Scientist: The target is a phasin family protein, with this sequence: MSDQNARTPLDHVNATVTQLKEMHHYAKNNVELLTTQWLLFDGELKKLGKAAVVEDLMTRQGEFYDAVEAAIKELEELAVTLQPPPEEPA

The starting binder is a nanobody: AVQLQASGGGFVQPGGSLRLSCAASGFTDSILGMGWFRQAPGKEREFVSAITWDRGSTYYADSVKGRFTISRDNSKNTVYLQMNSLRAEDTATYYCAATGVVLRMIQREEFYDYWGQGTQVTVSS

Structure prediction before any mutation:
Amino acid sequence: MSDQNARTPLDHVNATVTQLKEMHHYAKNNVELLTTQWLLFDGELKKLGKAAVVEDLMTRQGEFYDAVEAAIKELEELAVTLQPPPEEPA
Amino acid sequence: AVQLQASGGGFVQPGGSLRLSCAASGFTDSILGMGWFRQAPGKEREFVSAITWDRGSTYYADSVKGRFTISRDNSKNTVYLQMNSLRAEDTATYYCAATGVVLRMIQREEFYDYWGQGTQVTVSS
Repeated sequence: MSDQNARTPLDHVNATVTQLKEMHHYAKNNVELLTTQWLLFDGELKKLGKAAVVEDLMTRQGEFYDAVEAAIKELEELAVTLQPPPEEPA
Repeated sequence: AVQLQASGGGFVQPGGSLRLSCAASGFTDSILGMGWFRQAPGKEREFVSAITWDRGSTYYADSVKGRFTISRDNSKNTVYLQMNSLRAEDTATYYCAATGVVLRMIQREEFYDYWGQGTQVTVSS
């Protein structure tokens, strides 16, 4: 059997880090989007009394942003330990 | 392009006062506020103060509350940081920056997309 088609644990870790970096970027953008929504609910829609719902989402998105950043760092450290040794010339 | 220019730093004795200014140009509708951060040698950059455009809400780090006041000029894209009762611990390079977020997120430097050059504040006998 050929091992050319097998994904290593390192391959999976690297793919996960790539996905988390994309999620990290979107989390930052979501805080900015939610800011626009908060301004609406604390402005034109103020009498509906629901701005706090949006504020809570902003807070939770910021926490997710931090958690993803921490996870990326941890998985990047793991990936270093999974690197094969450099090949030595014969 | 958004440009920020900080000024007003200098040398001052403990207990003294300084007023920093940050002039902005090229703002887009996505910019909703400005803030000040500071960094002492060998330390991480930290939040100092911020003000929003929409409501004029102000935010202060606990270490500067009661001593520093942020304000803005309604007719200009300029914010000011009045720093009173200065201490040796306030010695740092002060940076102004612009953000598209409000509320507690405005205290987080990662949500500031545009940064000015720093201005040095030194508090010493």

How does it sit on the target?

Colleague: Nothing here is measured in a lab; structures and outcomes are all computed. Numbering runs sequentially along each chain, with no antibody scheme.

The nanobody lies against a helical surface, mostly through CDR3. Its V101, V102, L103, M105 and F111 cover a patch that includes target V31, T35, W38 and M58, while its L32 in CDR1 and D54 in CDR2 rest against target L39. Binder R55, R108 and D113 form salt bridges with target D42, D66 and K28, respectively. This design is the parent until a variant improves on it and takes its place.

Scientist: So if I introduce R55F+R108Q, does predicted binding go down?

Colleague: Yes, it drops sharply. In the parent, R55 in CDR2 lies against target W38 and holds D42 through both a salt bridge and a backbone hydrogen bond, while binder R108 pairs with target D66. The variant has no reliable pose. Removing both positive charges is a plausible cause, though the edits can't be separated.

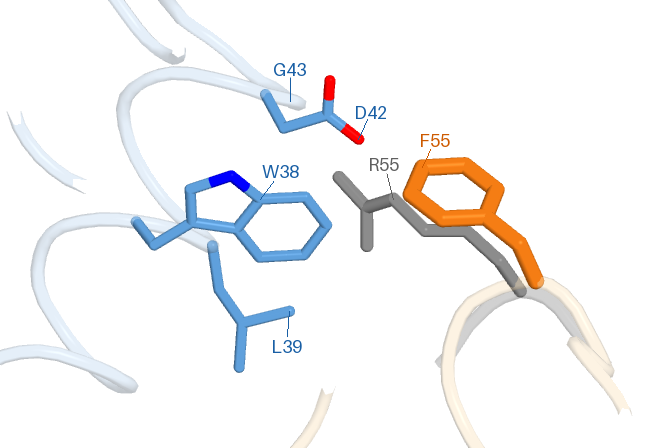
Binder edit R55F near target W38, L39 and D42, with the old side chain gray, the new one orange and target residues blue. In every panel, a dashed line is a polar contact in that particular model; the text goes by what most predictions agree on, which may be fewer bonds.

Scientist: How's modelled binding affected by D54V+V101L+M105H?

Colleague: Very negatively. The parent's D54 touches target L39, its V101 meets V31 and E32, and its M105 also meets V31. The variant can't be placed with confidence. A larger leucine or a more polar histidine might fit poorly around V31, but no single edit can be blamed.

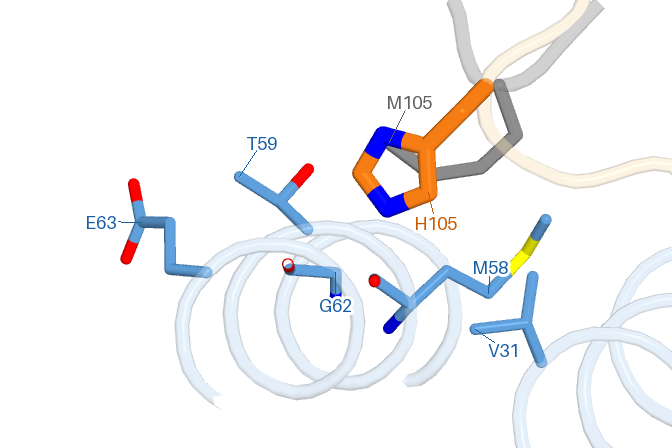
M105H laid onto the parent's pose, near target V31, M58 and G62.

Scientist: Is the R108S variant predicted to hold on to the target more tightly?

Colleague: Seemingly not; its grip loosens. Serine is short and neutral, so it can't replace arginine's salt bridge to target D66, and the pose becomes uncertain. That suggests the bridge helps anchor CDR3.

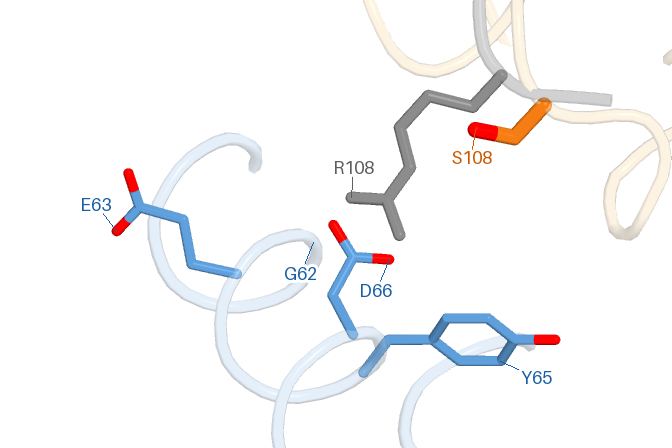
R108S beside target G62, Y65 and D66.

Scientist: If I introduce G100L+I106V, does computed binding go down?

Colleague: No, it goes up, and this becomes the parent. Binder G100 only grazes target E32 and T35, whereas leucine settles against E32. Binder position 106 has no lasting target contact either way. The added packing may help, but neither edit is isolated.

CDR2 also adjusts. Its D54 meets target W38 and nears the like-charged D42. Its R55 nears target K46 and loses its packing and backbone hydrogen bond with D42, keeping the salt bridge. Those shifts don't obviously explain a gain.

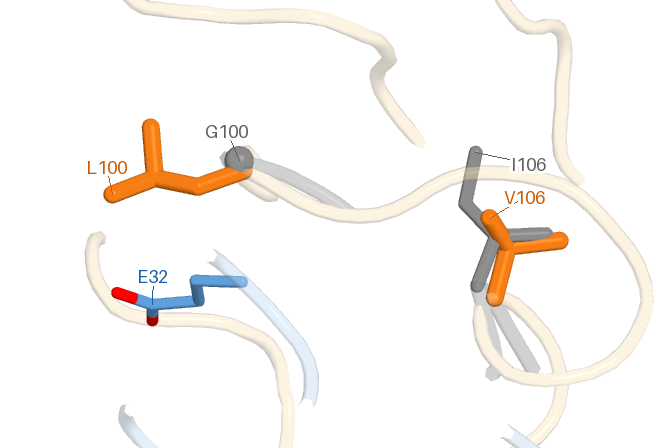
G100L+I106V, shown with target E32.

Scientist: What does V102N do to predicted binding?

Colleague: It weakens it greatly. The parent's valine nestles against target T35 and W38, while asparagine only brushes V31 and T35. The pose shifts: binder R55 trades target D42 for E55, and binder R108 picks up target E69. A polar amide probably can't stand in for a compact hydrophobic group beside the tryptophan.

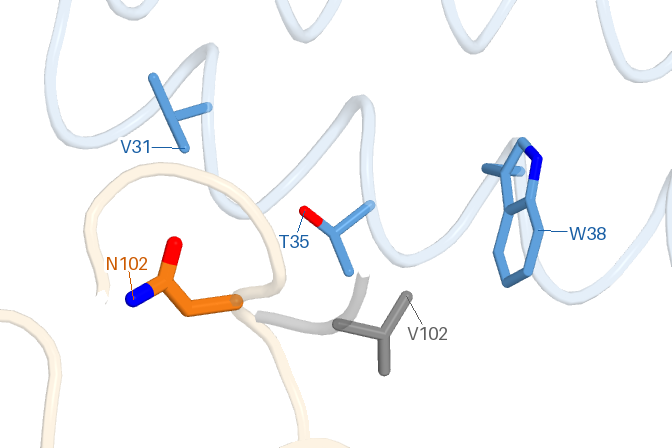
V102N with target V31, T35 and W38.

Scientist: Is the R108G variant expected to hold on more tightly?

Colleague: Seemingly not; its grip is far looser. In this parent, R108 lies against target G62 as well as pairing with D66. Glycine has no side chain for either job and may make the loop floppier. No dependable pose emerges.

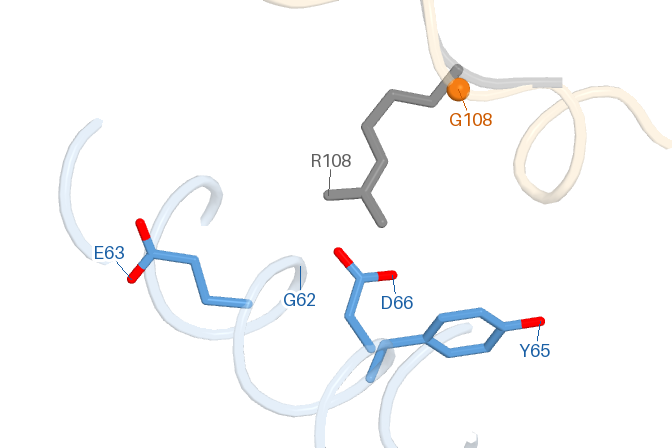
R108G laid onto the parent's pose, near target G62 and D66.

Scientist: So with R108Y+F111D, does modelled binding fall?

Colleague: Yes, steeply. Tyrosine removes the charge facing target D66, and aspartate replaces the ring resting on target K28 and V31 with a small acid. Either could account for the variant's lack of a clear pose.

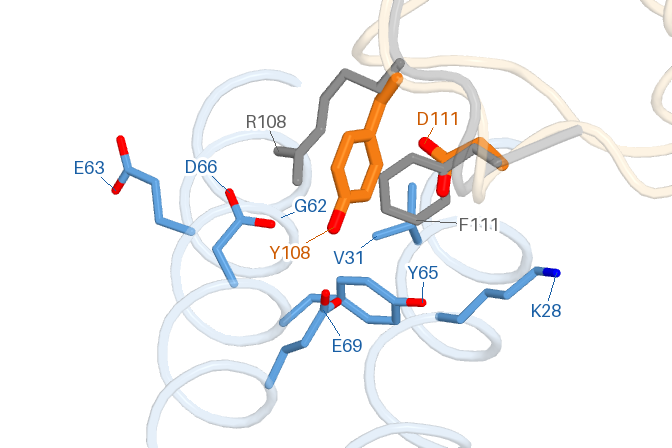
R108Y+F111D laid onto the parent's pose, with target K28, V31, Y65 and D66.

Scientist: How's predicted binding affected by F111L alone?

Colleague: Very negatively. Leucine is still hydrophobic, yet the binder no longer docks convincingly. The surface at target K28 and V31 seems to need the breadth and flat shape of phenylalanine.

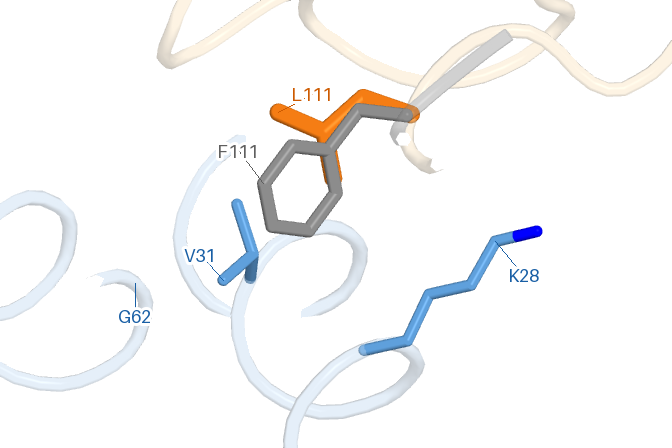
F111L laid onto the parent's pose, beside target K28 and V31.

Scientist: Does the R55K variant hold on more tightly in the predictions?

Colleague: Seemingly not; its grip stays similar, and the parent keeps arginine. Lysine makes the same salt bridge with target D42 and likewise sits near the positive K46. The charge appears to matter more here than which side chain supplies it.

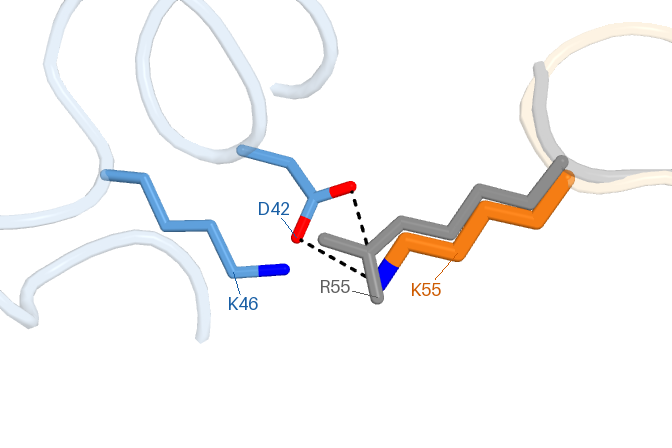
R55K with target D42 and K46.

Scientist: If I introduce M105F, does predicted binding go down?

Colleague: No, it rises, and the edit is carried forward. The parent's methionine touches target V31 and M58. Phenylalanine keeps both and adds G62. Glycine leaves an open spot on a helix, which a flat ring may cover well. Elsewhere, binder D54 gains contact with target L39, and binder R104 hydrogen-bonds to target T59.

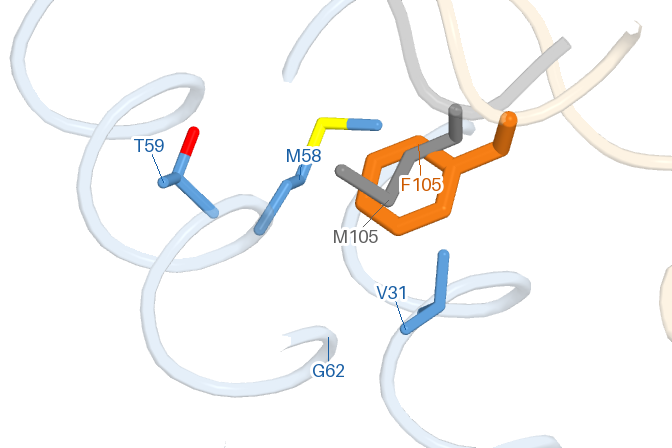
M105F among target V31, M58, T59 and G62.

Scientist: How does computed binding respond to R55N+R108Y+F111Y?

Colleague: It falls a long way. The charges that pair with target D42 and D66 are gone, and the binder ring that now meets target K28, V31 and Y65 acquires a hydroxyl. With no trustworthy pose and those charges missing, the hydroxyl's own effect is unknown.

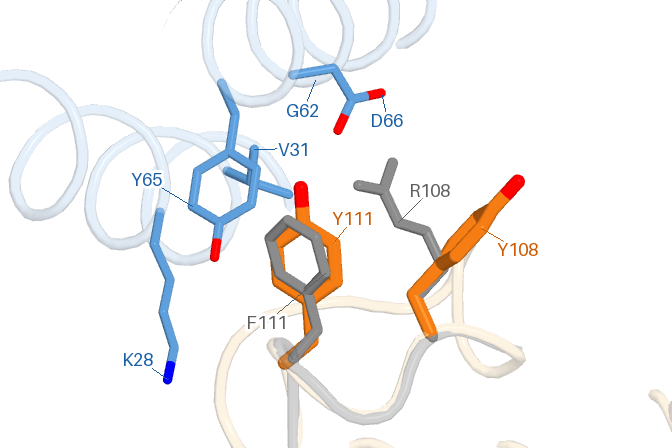
R108Y+F111Y laid onto the parent's pose, near target K28, V31, Y65 and D66.

Scientist: Is the L32W+R55N+L103H variant predicted to grip more tightly?

Colleague: Seemingly not; its hold weakens drastically. In the parent, L32 touches target L39, R55 pairs with target D42, and L103 fits against target W38, E55 and M58. The variant's placement is unresolved. Extra bulk, lost charge and a polar ring in a largely hydrophobic site could each contribute.

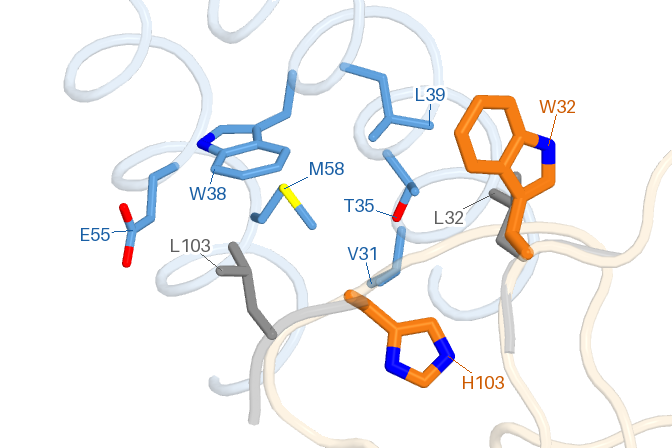
L32W+L103H laid onto the parent's pose, with target W38, L39, E55 and M58.

Scientist: So if I introduce F105A, does modelled binding drop?

Colleague: Yes, by a lot. The ring spans target V31, M58 and G62, whereas alanine hardly reaches V31. Binder D54 also loses touch with target L39. A methyl group apparently leaves too much of this patch uncovered.

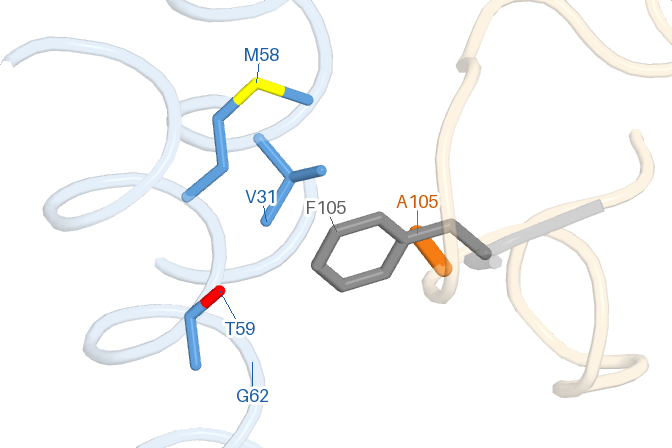
F105A with target V31, M58 and G62.

Scientist: How's predicted binding affected by L100H+R104S+F111I?

Colleague: Very negatively. These edits alter the leucine on target E32, the arginine bonded to target T59, and the ring on target K28, V31 and Y65. No firm pose results. Given F111L, losing the ring is a reasonable suspect, though this variant doesn't isolate it.

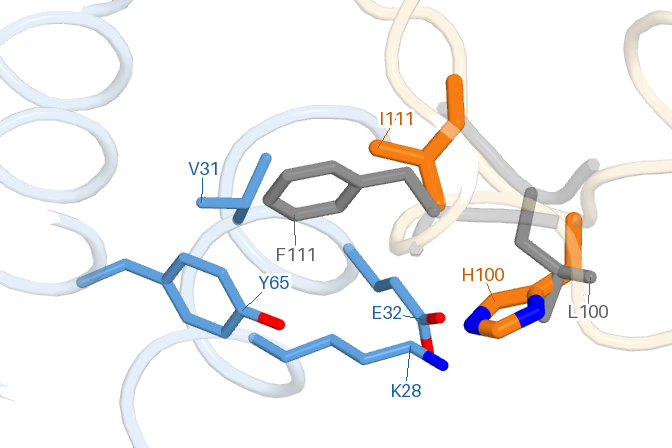
L100H+F111I laid onto the parent's pose, near target K28, V31, E32 and Y65.

Scientist: Is the R108K variant expected to hold the target more tightly?

Colleague: Seemingly not; its grip loosens. Lysine preserves the salt bridge with target D66, but binder F105 loses contact with target G62. Charge alone seems insufficient here. Arginine's longer reach and broad tip may help seat the loop.

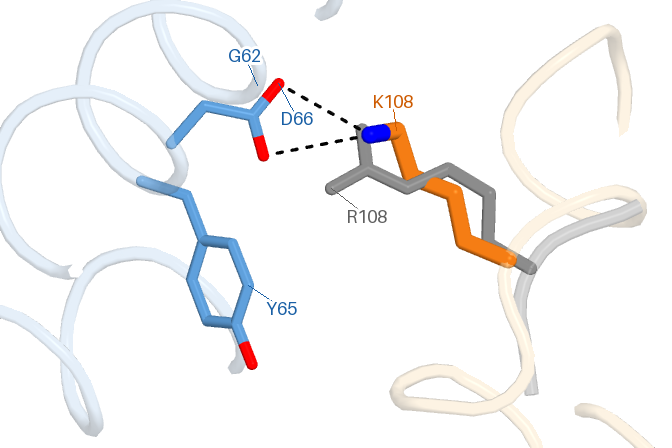
R108K beside target G62, Y65 and D66.

Scientist: With L32K+D54S+R104E, does computed binding go down?

Colleague: No, it goes up, making this the parent. Binder K32 rests on target L39 as leucine does, presumably through its hydrocarbon stem. Binder S54 only skims target W38, L39 and D42, giving up aspartate's packing on L39 but removing a negative charge beside D42. That relief may help.

Binder E104 loses arginine's hydrogen bond to target T59 and sits near the like-charged E55, so its contacts don't explain the gain. The credit belongs to the set.

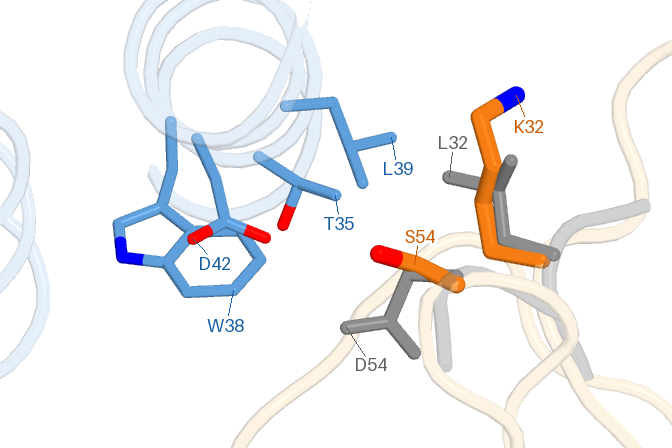
L32K+D54S with target T35, W38, L39 and D42.

Scientist: How's modelled binding affected by L103G?

Colleague: Negatively. Leucine lies against target W38, E55 and M58, while glycine makes no consistent contact. Binder E104 is no longer close to target E55, but any eased repulsion apparently fails to repay the lost packing.

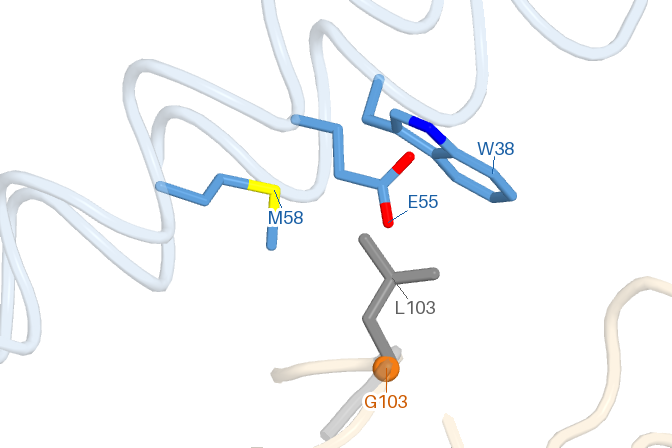
L103G near target W38, E55 and M58.

Scientist: Is the F105Y variant predicted to hold on more tightly?

Colleague: Seemingly not; its grip weakens. Tyrosine still meets target V31 and M58 and adds hydrogen bonds to the backbone of M58 and T59, but the packing on G62 goes. Accommodating the hydroxyl and stripping away its water may cost more than those bonds return.

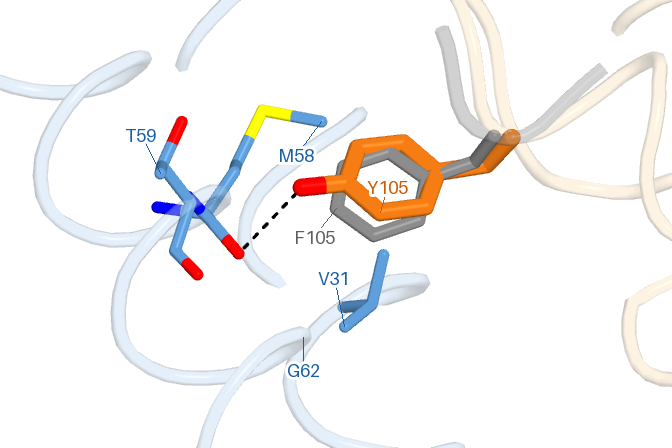
F105Y among target V31, M58, T59 and G62.

Scientist: So if I introduce L100A, does predicted binding go down?

Colleague: No, it holds steady, and the parent keeps leucine. Alanine also rests against target E32, which suggests that a small side chain is enough there.

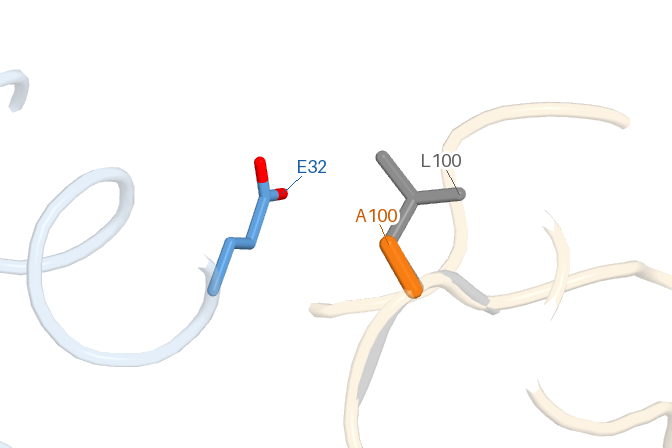
L100A beside target E32.

Scientist: Which design comes out best overall?

Colleague: The one carrying L32K+D54S+G100L+R104E+M105F+I106V. Its predicted binding is far better than the starting design's, and its interface is modelled with confidence.

Its sequence is: AVQLQASGGGFVQPGGSLRLSCAASGFTDSIKGMGWFRQAPGKEREFVSAITWSRGSTYYADSVKGRFTISRDNSKNTVYLQMNSLRAEDTATYYCAATLVVLEFVQREEFYDYWGQGTQVTVSS

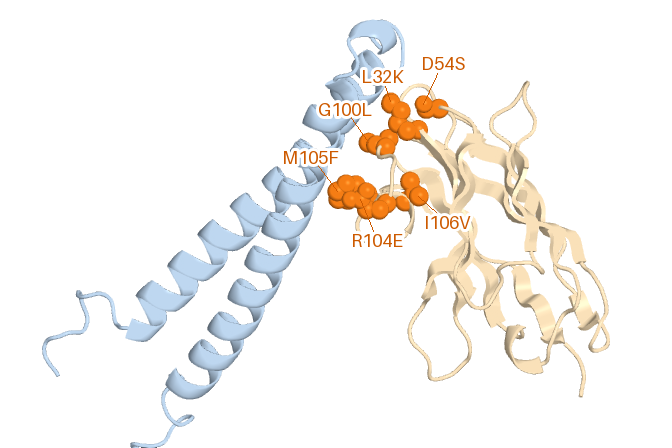
The whole final complex, with the target pale blue, the binder pale orange and side chains that differ from the start as orange spheres.

Scientist: What does this target want from a binder, then?

Colleague: The predictions favor a closely fitted hydrophobic CDR3 flanked by salt bridges. On the binder, that means valine at 102 against target T35 and W38, leucine at 103 against W38 and M58, and phenylalanine at both 105 and 111. The first ring covers target V31, M58 and G62, and the second covers K28, V31 and Y65.

They also favor arginine specifically at binder 108, facing target D66, while arginine or lysine serves at binder 55, facing D42. Binder 100 accepts leucine or alanine. Binder E110 and D113 keep their bonds to target K28, though no edit tests them.

For predicted binding, avoid removing the positive charge at 108, putting a polar amide at 102, or stripping the side chain from 103. Be wary even of conservative edits at the two rings: leucine at 111 and tyrosine at 105 both fall short of phenylalanine.